Editing an antibody Fv against a (2Fe-2S) ferredoxin domain-containing protein

Target, from Eubacteriales: MRFKCGVRFCGGCNPRYDRGKALEKIKEHFKDRIEFSYAKEDVDYDILLVIGGCTNNCASFSQFNSRLGHITMWSENHIDRIIEELEATLLKES

Starting Fv: VH: EVQLVESGGVLVKPGGSLKLSCAASGFKFSDYILSWVRQTPEKRLEWVATIDSGETGSYYTDDVKGRFTVSRDNARNNLFLQMSHLRSEDTGIYYCSRFKLTGVFEFWGRGTTLTVSS VL: DIQMTQSPTSLSVSVGETVTITCRISENSHKALAWYQQKEGKSPQLLVYAVSNLGDGVPSRFSGSGSGTQYSLKINSLQSEDFGNYYCQHATGVSITFGGGTKVEIK

Computed backbone of the complex, before any changes:
């Protein structure tokens, strides 16, 4: 059973980086080890990835379900940090 | 092993300035988001400041904005907190910690004590 | 601003008792609630993250639960090394708030 990550892009400010490219870099790193999909309310995820454009609070993801909560980024420089934190999560789950 | 060692806490008069340091080892310092969290004499914990791993920014709790500046030296694995216009309410133990993007503080230093008193 | 109310403020208990600490938050936490333990003279340590997930090396006698605006930390069969202060914590983006703390001390 694959580890499921729901993806939520947050509004509230103009993004300061290409959030689509950030997601693609994260997806390419994990390949088939993590299933990434845009979050839906009727799906139970293992974790949510919240991709903000800046430091503003993202208020629009509480409707989504996850067992491990969420991990949030708001800068292009967080891509490597997200990858490392998700890798540590996968290791703990194995 | 991860180690975080704070230093620089002393007695300072109100209105004074002080710079705290946090020496880090056991991890690739430049990859991590770091924070300052303080503990009041009443044992309350208060987040103070966070600095990104890159050049993306620094973030502060409202009551320290304009008075405190967080900075880092990635070449020397040091985190700093420059404080000015100190108030008695700034008295406490100051911890540095690694901040995870899941919203938690993992690995806390031993703390350094700042006292702001006449 | 998020307000967090932690109760009780203090507990006097004996080894072997079960302890429950409550944290109420002024708005929905989005499952971003954590618990920390601070033993006397030590730094805080992560116990629980994302409501109910134990941190590394945390004994199974600790458990977290809750949803919405109310959360609990439970210590089953408290041990002598469990005395100290406990804090809940919430994060919304870069904004971080701690509960006021609960002192757990020997009866």
């Amino acid at each position: 059973m694959r580890f499921k990550c729901g993806v939520r892009f947050c509004g509230g400010c103009n993004p300061r980086y290409d959030r689509g490219k950030a997601l693609e870099k994260i997806k390419e790193h994990f390949k088939d080890r993590i299933e990434f999909s845009y979050a839906k309310e009727d799906v139970d995820y293992d974790i949510l990835l919240v991709i903000g454009g800046c430091t503003n609070n993202c208020a629009s993801f509480s409707q989504f379900n996850s067992r491990l909560g969420h991990i949030t980024m708001w800068s292009e420089n967080h891509i490597d940090r997200i990858i490392e934190e998700l890798e540590a999560t996968l290791l703990k789950e194995s | 092993e991860v180690q975080l060692v704070e230093s620089g806490g002393v007695l300072v008069k109100p209105g004074g300035s002080l710079k705290l340091s946090c020496a880090a080892s056991g991890f690739k310092f430049s990859d991590y988001i770091l924070s300052w969290v303080r503990q009041t004499p009443e044992k309350r914990l208060e987040w103070v400041a966070t600095i990104d791993s890159g050049e993306t920014g620094s973030y502060y709790t409202d009551d320290v904005k304009g008075r405190f500046t967080v900075s880092r030296d990635n070449a020397r694995n040091n985190l700093f907190l420059q404080m000015s216009h100190l108030r008695s309410e700034d008295t406490g133990i100051y911890y540095c910690s690694r901040f995870k993007l899941t919203g938690v503080f993992e690995f806390w230093g031993r703390g350094t004590t700042l006292t702001v008193s006449s | 601003d998020i307000q967090m109310t932690q109760s009780p403020t203090s507990l006097s208990v004996s080894v072997g008792e079960t302890v429950t600490i409550t944290c109420r938050i002024s708005e929905n936490s989005h499952k971003a609630l954590a618990w920390y333990q601070q033993k006397e003279g030590k730094s805080p340590q992560l116990l629980v993250y994302a409501v109910s997930n134990l941190g590394d090396g945390v004994p199974s006698r600790f458990s977290g639960s809750g949803s919405g605006t109310q959360y609990s930390l439970k210590i089953n069969s408290l041990q002598s090394e469990d005395f100290g202060n406990y804090y809940c914590q919430h994060a919304t983006g870069v904004s971080i708030t701690f509960g006021g703390g609960t002192k757990v001390e020997i009866k």

The site spans the target's loops between T55 and W74, the strand H70–T72, and helical residues from N77 to K92. Binder residues carry H: (heavy chain) or L: (light chain), target residues have no prefix, and numbering is sequential along each chain. All structures and outcomes are computed, not measured in experiments. Each design is compared with the working design, initially the starting Fv, and its edits are kept only if it ranks better.

1. Q: H:L101 in CDR-H3 nestles among I71, W74, H78, R81 and I82, while its backbone hydrogen-bonds to T72 and E85. What does H:L101→N do? A: It is predicted to impair binding severely, and no reliable complex emerges. A polar amide probably suits this largely hydrophobic pocket poorly.

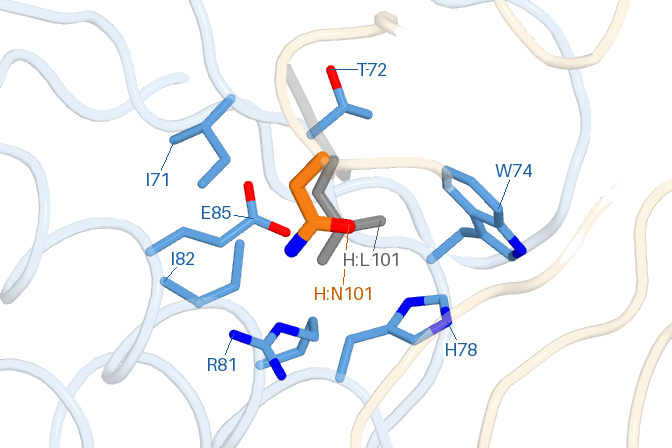
H:L101→N overlaid on the working design's pose near I71, W74 and I82, with the old side chain gray, the new one orange and target residues blue. Each close-up shows one of several predicted models, with close polar atoms joined by dashes; only those that persist from model to model count as bonds in the text.

2. Q: H:Y32 rests against R81, and H:D52 touches and hydrogen-bonds to H78. How does H:Y32→L + H:D52→H fare? A: It ranks far worse, with no trustworthy binding pose. Losing either the aromatic face or the carboxylate could be responsible.

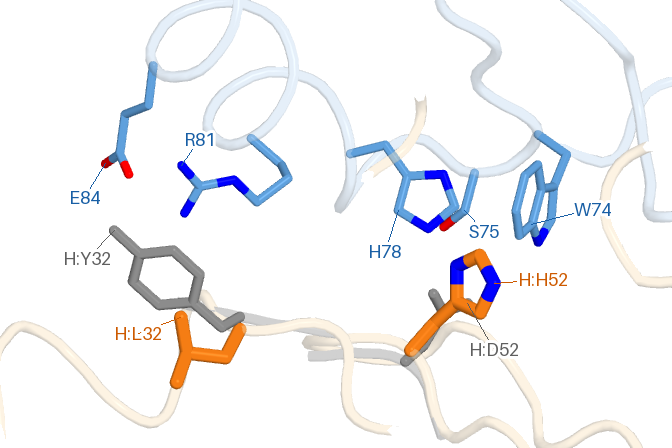
H:Y32→L + H:D52→H overlaid on the working design's pose near H78 and R81.

3. Q: H:K100 lies against E85, and framework residue L:Y49 hydrogen-bonds to K92. What follows from H:K100→N + L:Y49→W? A: The pair is predicted to be very harmful. The asparagine hydrogen-bonds to E85, but the tryptophan only grazes K92. Removing a positive charge beside E85, or the tyrosine hydroxyl, may be the cost.

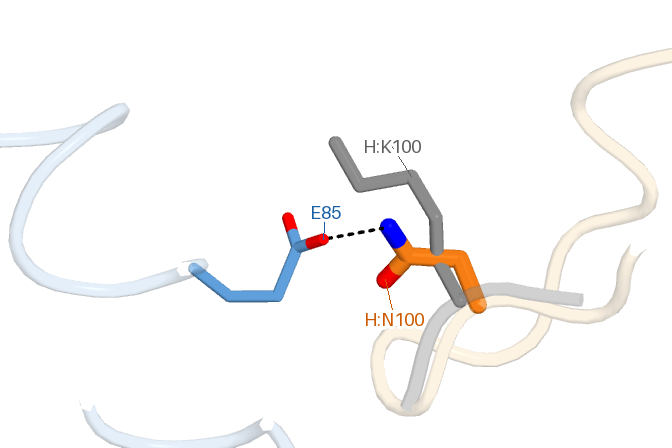
H:K100→N with E85.

4. Q: L:K31 in CDR-L1 hydrogen-bonds to the S66 backbone. What is the effect of L:K31→T? A: It is computed to be strongly unfavorable. Threonine just brushes H70, and H:Y59 and H:L101 lose contact with T55 and R81, respectively. The shorter side chain probably cannot reach the S66 loop.

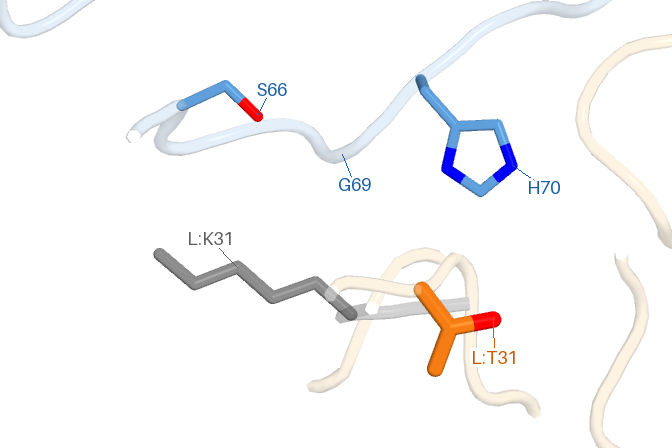
L:K31→T with S66, G69 and H70.

5. Q: H:T102 sits against I71, and L:D56 forms a salt bridge with K92. What about H:T102→I + L:D56→W? A: This design is predicted to bind far worse and has no dependable pose. Tryptophan cannot form the salt bridge, and isoleucine may crowd the strand, but their effects cannot be separated.

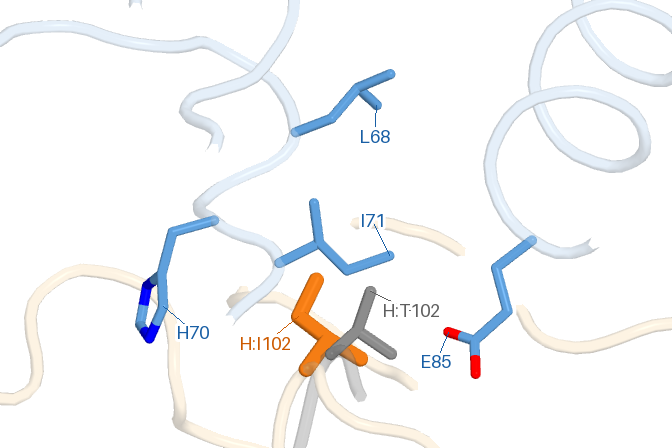
H:T102→I overlaid on the working design's pose near H70 and I71.

6. Q: H:D31 lies near the like-charged E84, and H:T56 skims N77. How does H:D31→E + H:T56→L compare? A: It ranks worse. The glutamate gains a salt bridge and a backbone hydrogen bond with R81, while the leucine hardly reaches S75. H:L101 loses its R81 contact and its bond to E85, which may outweigh the gains.

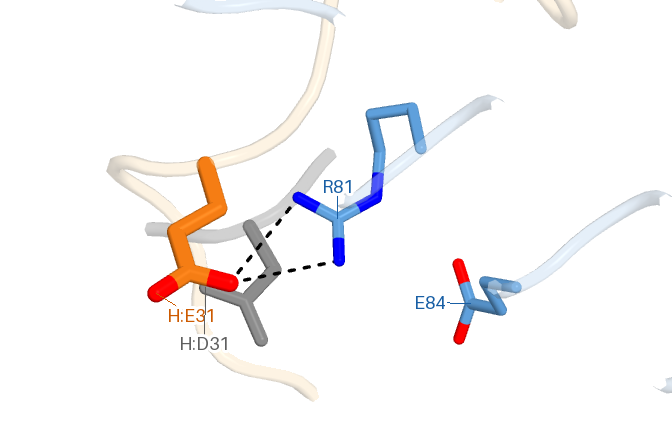
H:D31→E with R81 and E84.

7. Q: H:L101 occupies the pocket lined by I71, W74 and I82. What happens with H:L101→M? A: It is predicted to be harmless but no better, so leucine stays. Methionine preserves the pocket contacts and backbone bonds and adds contact with M73 and E85, although L:Y49 loses its bond to K92. A flexible nonpolar chain of similar size apparently fits too.

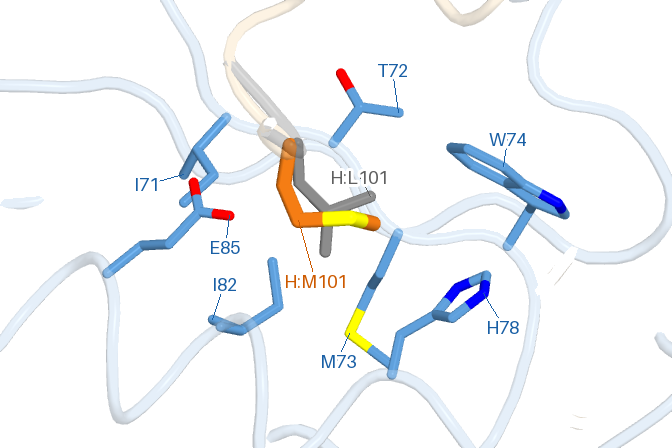
H:L101→M with I71, M73, W74 and I82.

8. Q: L:D56 in CDR-L2 pairs with K92. How does L:D56→N fare? A: It is predicted to impair binding. Asparagine makes no lasting target contact, and H:Y59 and H:L101 lose some packing. Since the shape is nearly unchanged, the negative charge is probably what matters.

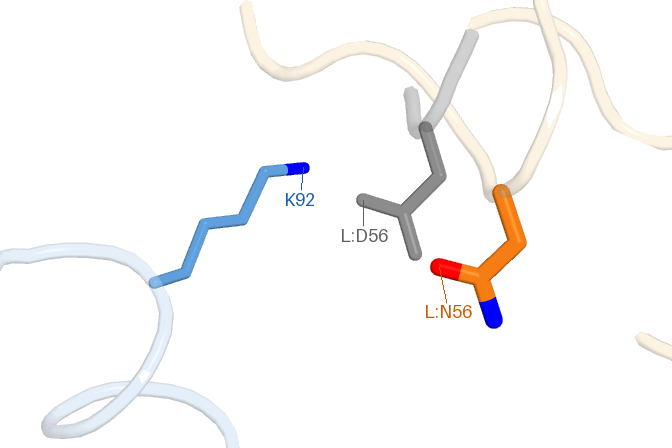
L:D56→N with K92.

9. Q: H:L101 packs between the I71 strand and the helix bearing I82. What does H:L101→Y bring? A: The design ranks far worse, and the complex cannot be modelled reliably. A pocket that accepts leucine and methionine may lack room for a rigid ring and its hydroxyl.

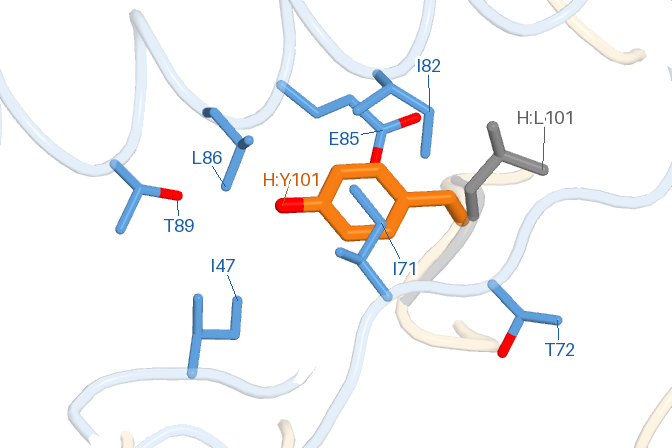
H:L101→Y overlaid on the working design's pose near I71, I82 and L86.

10. Q: H:D31 is close to E84, and H:T102 contacts I71. What results from H:D31→I + H:T102→L? A: The combination is computed to be unfavorable. The isoleucine settles against D80, R81 and E84, but the leucine leaves I71 and only grazes L68 and H70. H:Y59 also lets go of W74. These losses may outweigh any relief from charge repulsion.

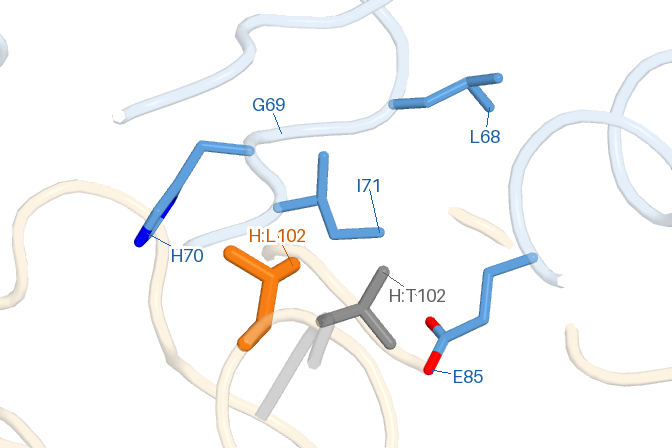
H:T102→L with L68, H70 and I71.

11. Q: L:V94 in CDR-L3 lies against T55 and W74. What does L:V94→P do? A: It is predicted to improve binding and enters the working design. Proline keeps both contacts, and H:T56 gains a hydrogen bond to N77. The ring may stiffen the loop while still offering W74 a nonpolar surface.

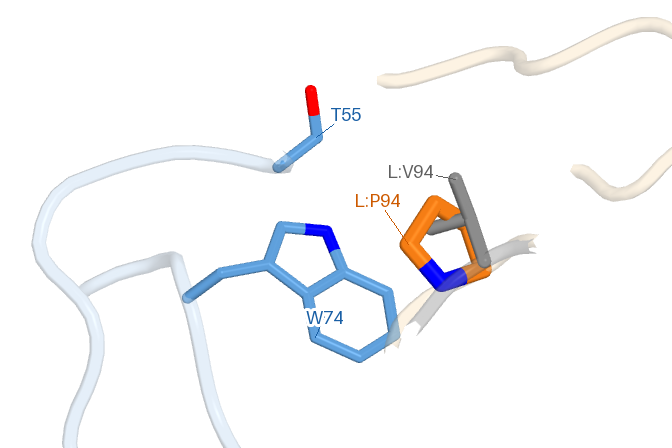
L:V94→P with T55 and W74.

12. Q: H:D31 now has a backbone hydrogen bond with R81. L:H30 touches F61 and S62 and has a backbone hydrogen bond with H70. How does H:D31→M + L:H30→N fare? A: It is predicted to bind better, and both edits join the working design. Methionine keeps the R81 bond and rests against E84. Asparagine retains the F61 contact and H70 bond, adding hydrogen bonds to S60 and the backbone of F61 and S62. Removing an acid near E84 and matching an amide to a polar loop could each help, but neither is tested alone.

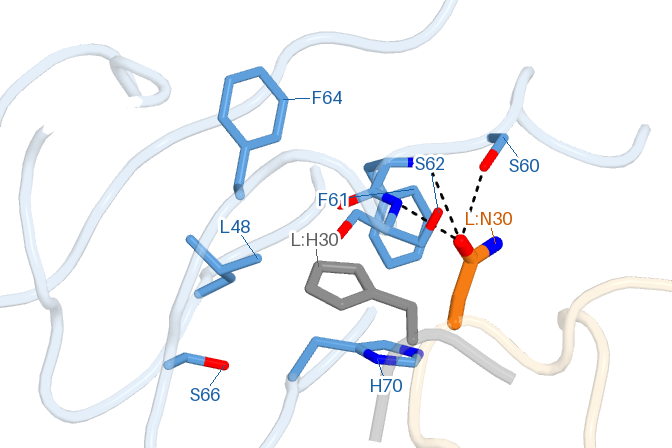
L:H30→N with S60, F61, S62 and H70.

13. Q: L:K31 now only brushes F64 and N65, while L:N53 touches L68 and hydrogen-bonds to the R67 backbone. What about L:K31→F + L:N53→Y? A: The pair is predicted to be very harmful. Tyrosine keeps the asparagine's interactions and adds packing with R67, but phenylalanine merely skims G69 and H70, and L:N30 loses its H70 bond. The added bulk may disturb CDR-L1's fit.

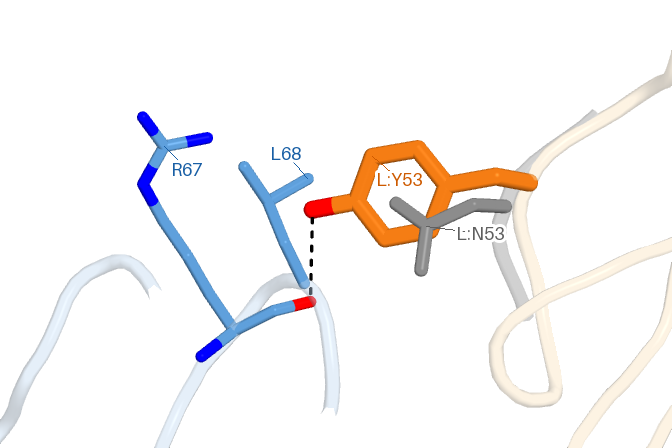
L:N53→Y with R67 and L68.

14. Q: H:K100 lies against E85, near the like-charged K92, and L:G93 grazes W74. What follows from H:K100→Q + L:G93→E? A: The design ranks far worse. Glutamate contacts W74, but glutamine scarcely meets R81 or E85, and the H:T56–N77 bond disappears. The missing charge beside E85 may matter, as may the loss of glycine's backbone freedom.

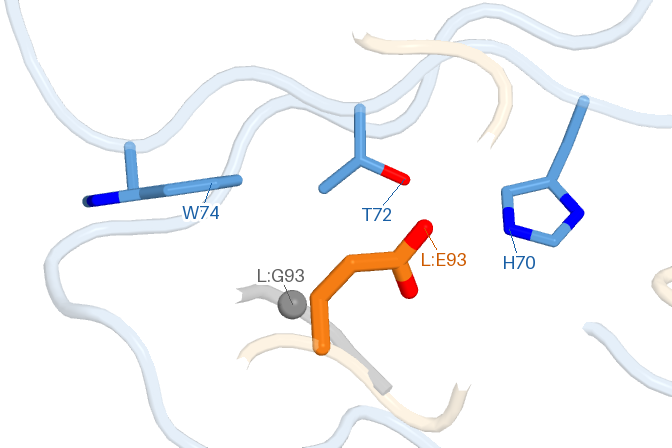
L:G93→E with H70, T72 and W74.

15. Q: H:T102 contacts I71, and L:P94 contacts T55 and W74. How does H:T102→F + L:P94→S compare? A: It is computed to be strongly unfavorable. Phenylalanine reaches I47, H70 and I71, while serine trades T55 and W74 for N56. Several heavy-chain contacts with H78 and R81 vanish, suggesting that the binder shifts.

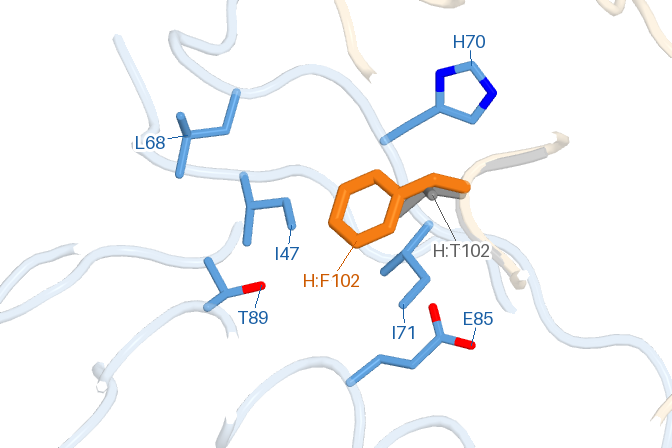
H:T102→F with I47, H70 and I71.

16. Q: H:Y32 leans on R81, and L:P94 on T55 and W74. What does H:Y32→E + L:P94→S do? A: It is predicted to bind worse. Glutamate forms a salt bridge with R81, and serine keeps W74 but not T55. An exposed salt bridge may not repay the lost tyrosine and proline rings.

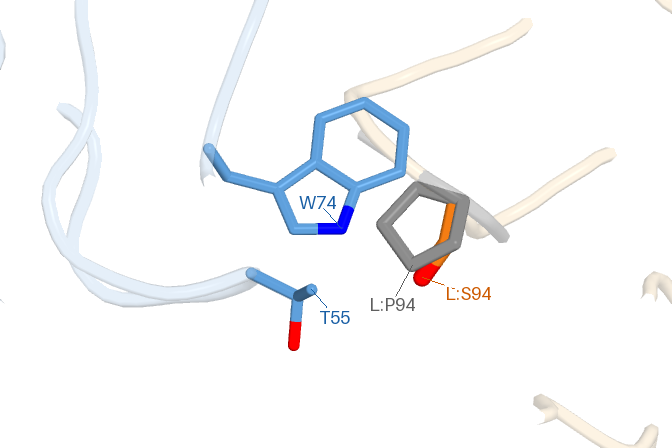
L:P94→S with T55 and W74.

17. Q: H:L101 supplies both pocket contacts and backbone bonds to T72 and E85. What is the effect of H:L101→G? A: It is predicted to impair binding severely. Backbone bonds to both residues survive, but the packing is gone. Filling the pocket therefore seems to matter in its own right.

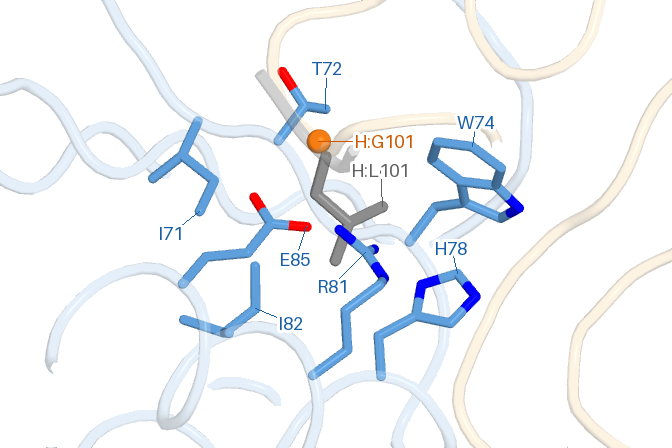
H:L101→G with I71, T72, W74, I82 and E85.

The best design overall is design 12, which carries L:V94→P + H:D31→M + L:H30→N and ranks far better than the start, with a confidently predicted interface.

Final Fv: VH: EVQLVESGGVLVKPGGSLKLSCAASGFKFSMYILSWVRQTPEKRLEWVATIDSGETGSYYTDDVKGRFTVSRDNARNNLFLQMSHLRSEDTGIYYCSRFKLTGVFEFWGRGTTLTVSS VL: DIQMTQSPTSLSVSVGETVTITCRISENSNKALAWYQQKEGKSPQLLVYAVSNLGDGVPSRFSGSGSGTQYSLKINSLQSEDFGNYYCQHATGPSITFGGGTKVEIK

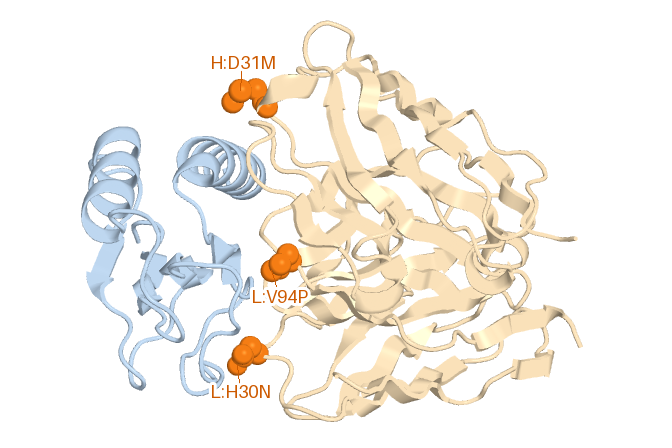
The whole final complex, with the target pale blue, the binder pale orange and side chains that differ from the start as orange spheres.

The predictions favor a medium-sized nonpolar side chain, leucine or methionine, at H:101, filling the pocket of I71, W74, H78, R81 and I82 while its backbone bonds to T72 and E85. Asparagine, tyrosine and glycine are all strongly disfavored there. Around this anchor, they favor a negative charge at L:56 facing K92, proline at L:94 against T55 and W74, and lysine over threonine at L:31. Asparagine at L:30 along the S60–S62 loop and methionine at H:31 beside E84 are favored as a pair.

The modelled interface also uses H:Y59 against W74. On evidence from paired edits only, it is safest to keep H:Y32 against R81, H:D52 at H78 and H:K100 beside E85, and to avoid larger hydrophobic replacements for H:T102. A new salt bridge or extra packing is not enough by itself, since several designs gain one, lose established contacts and rank worse.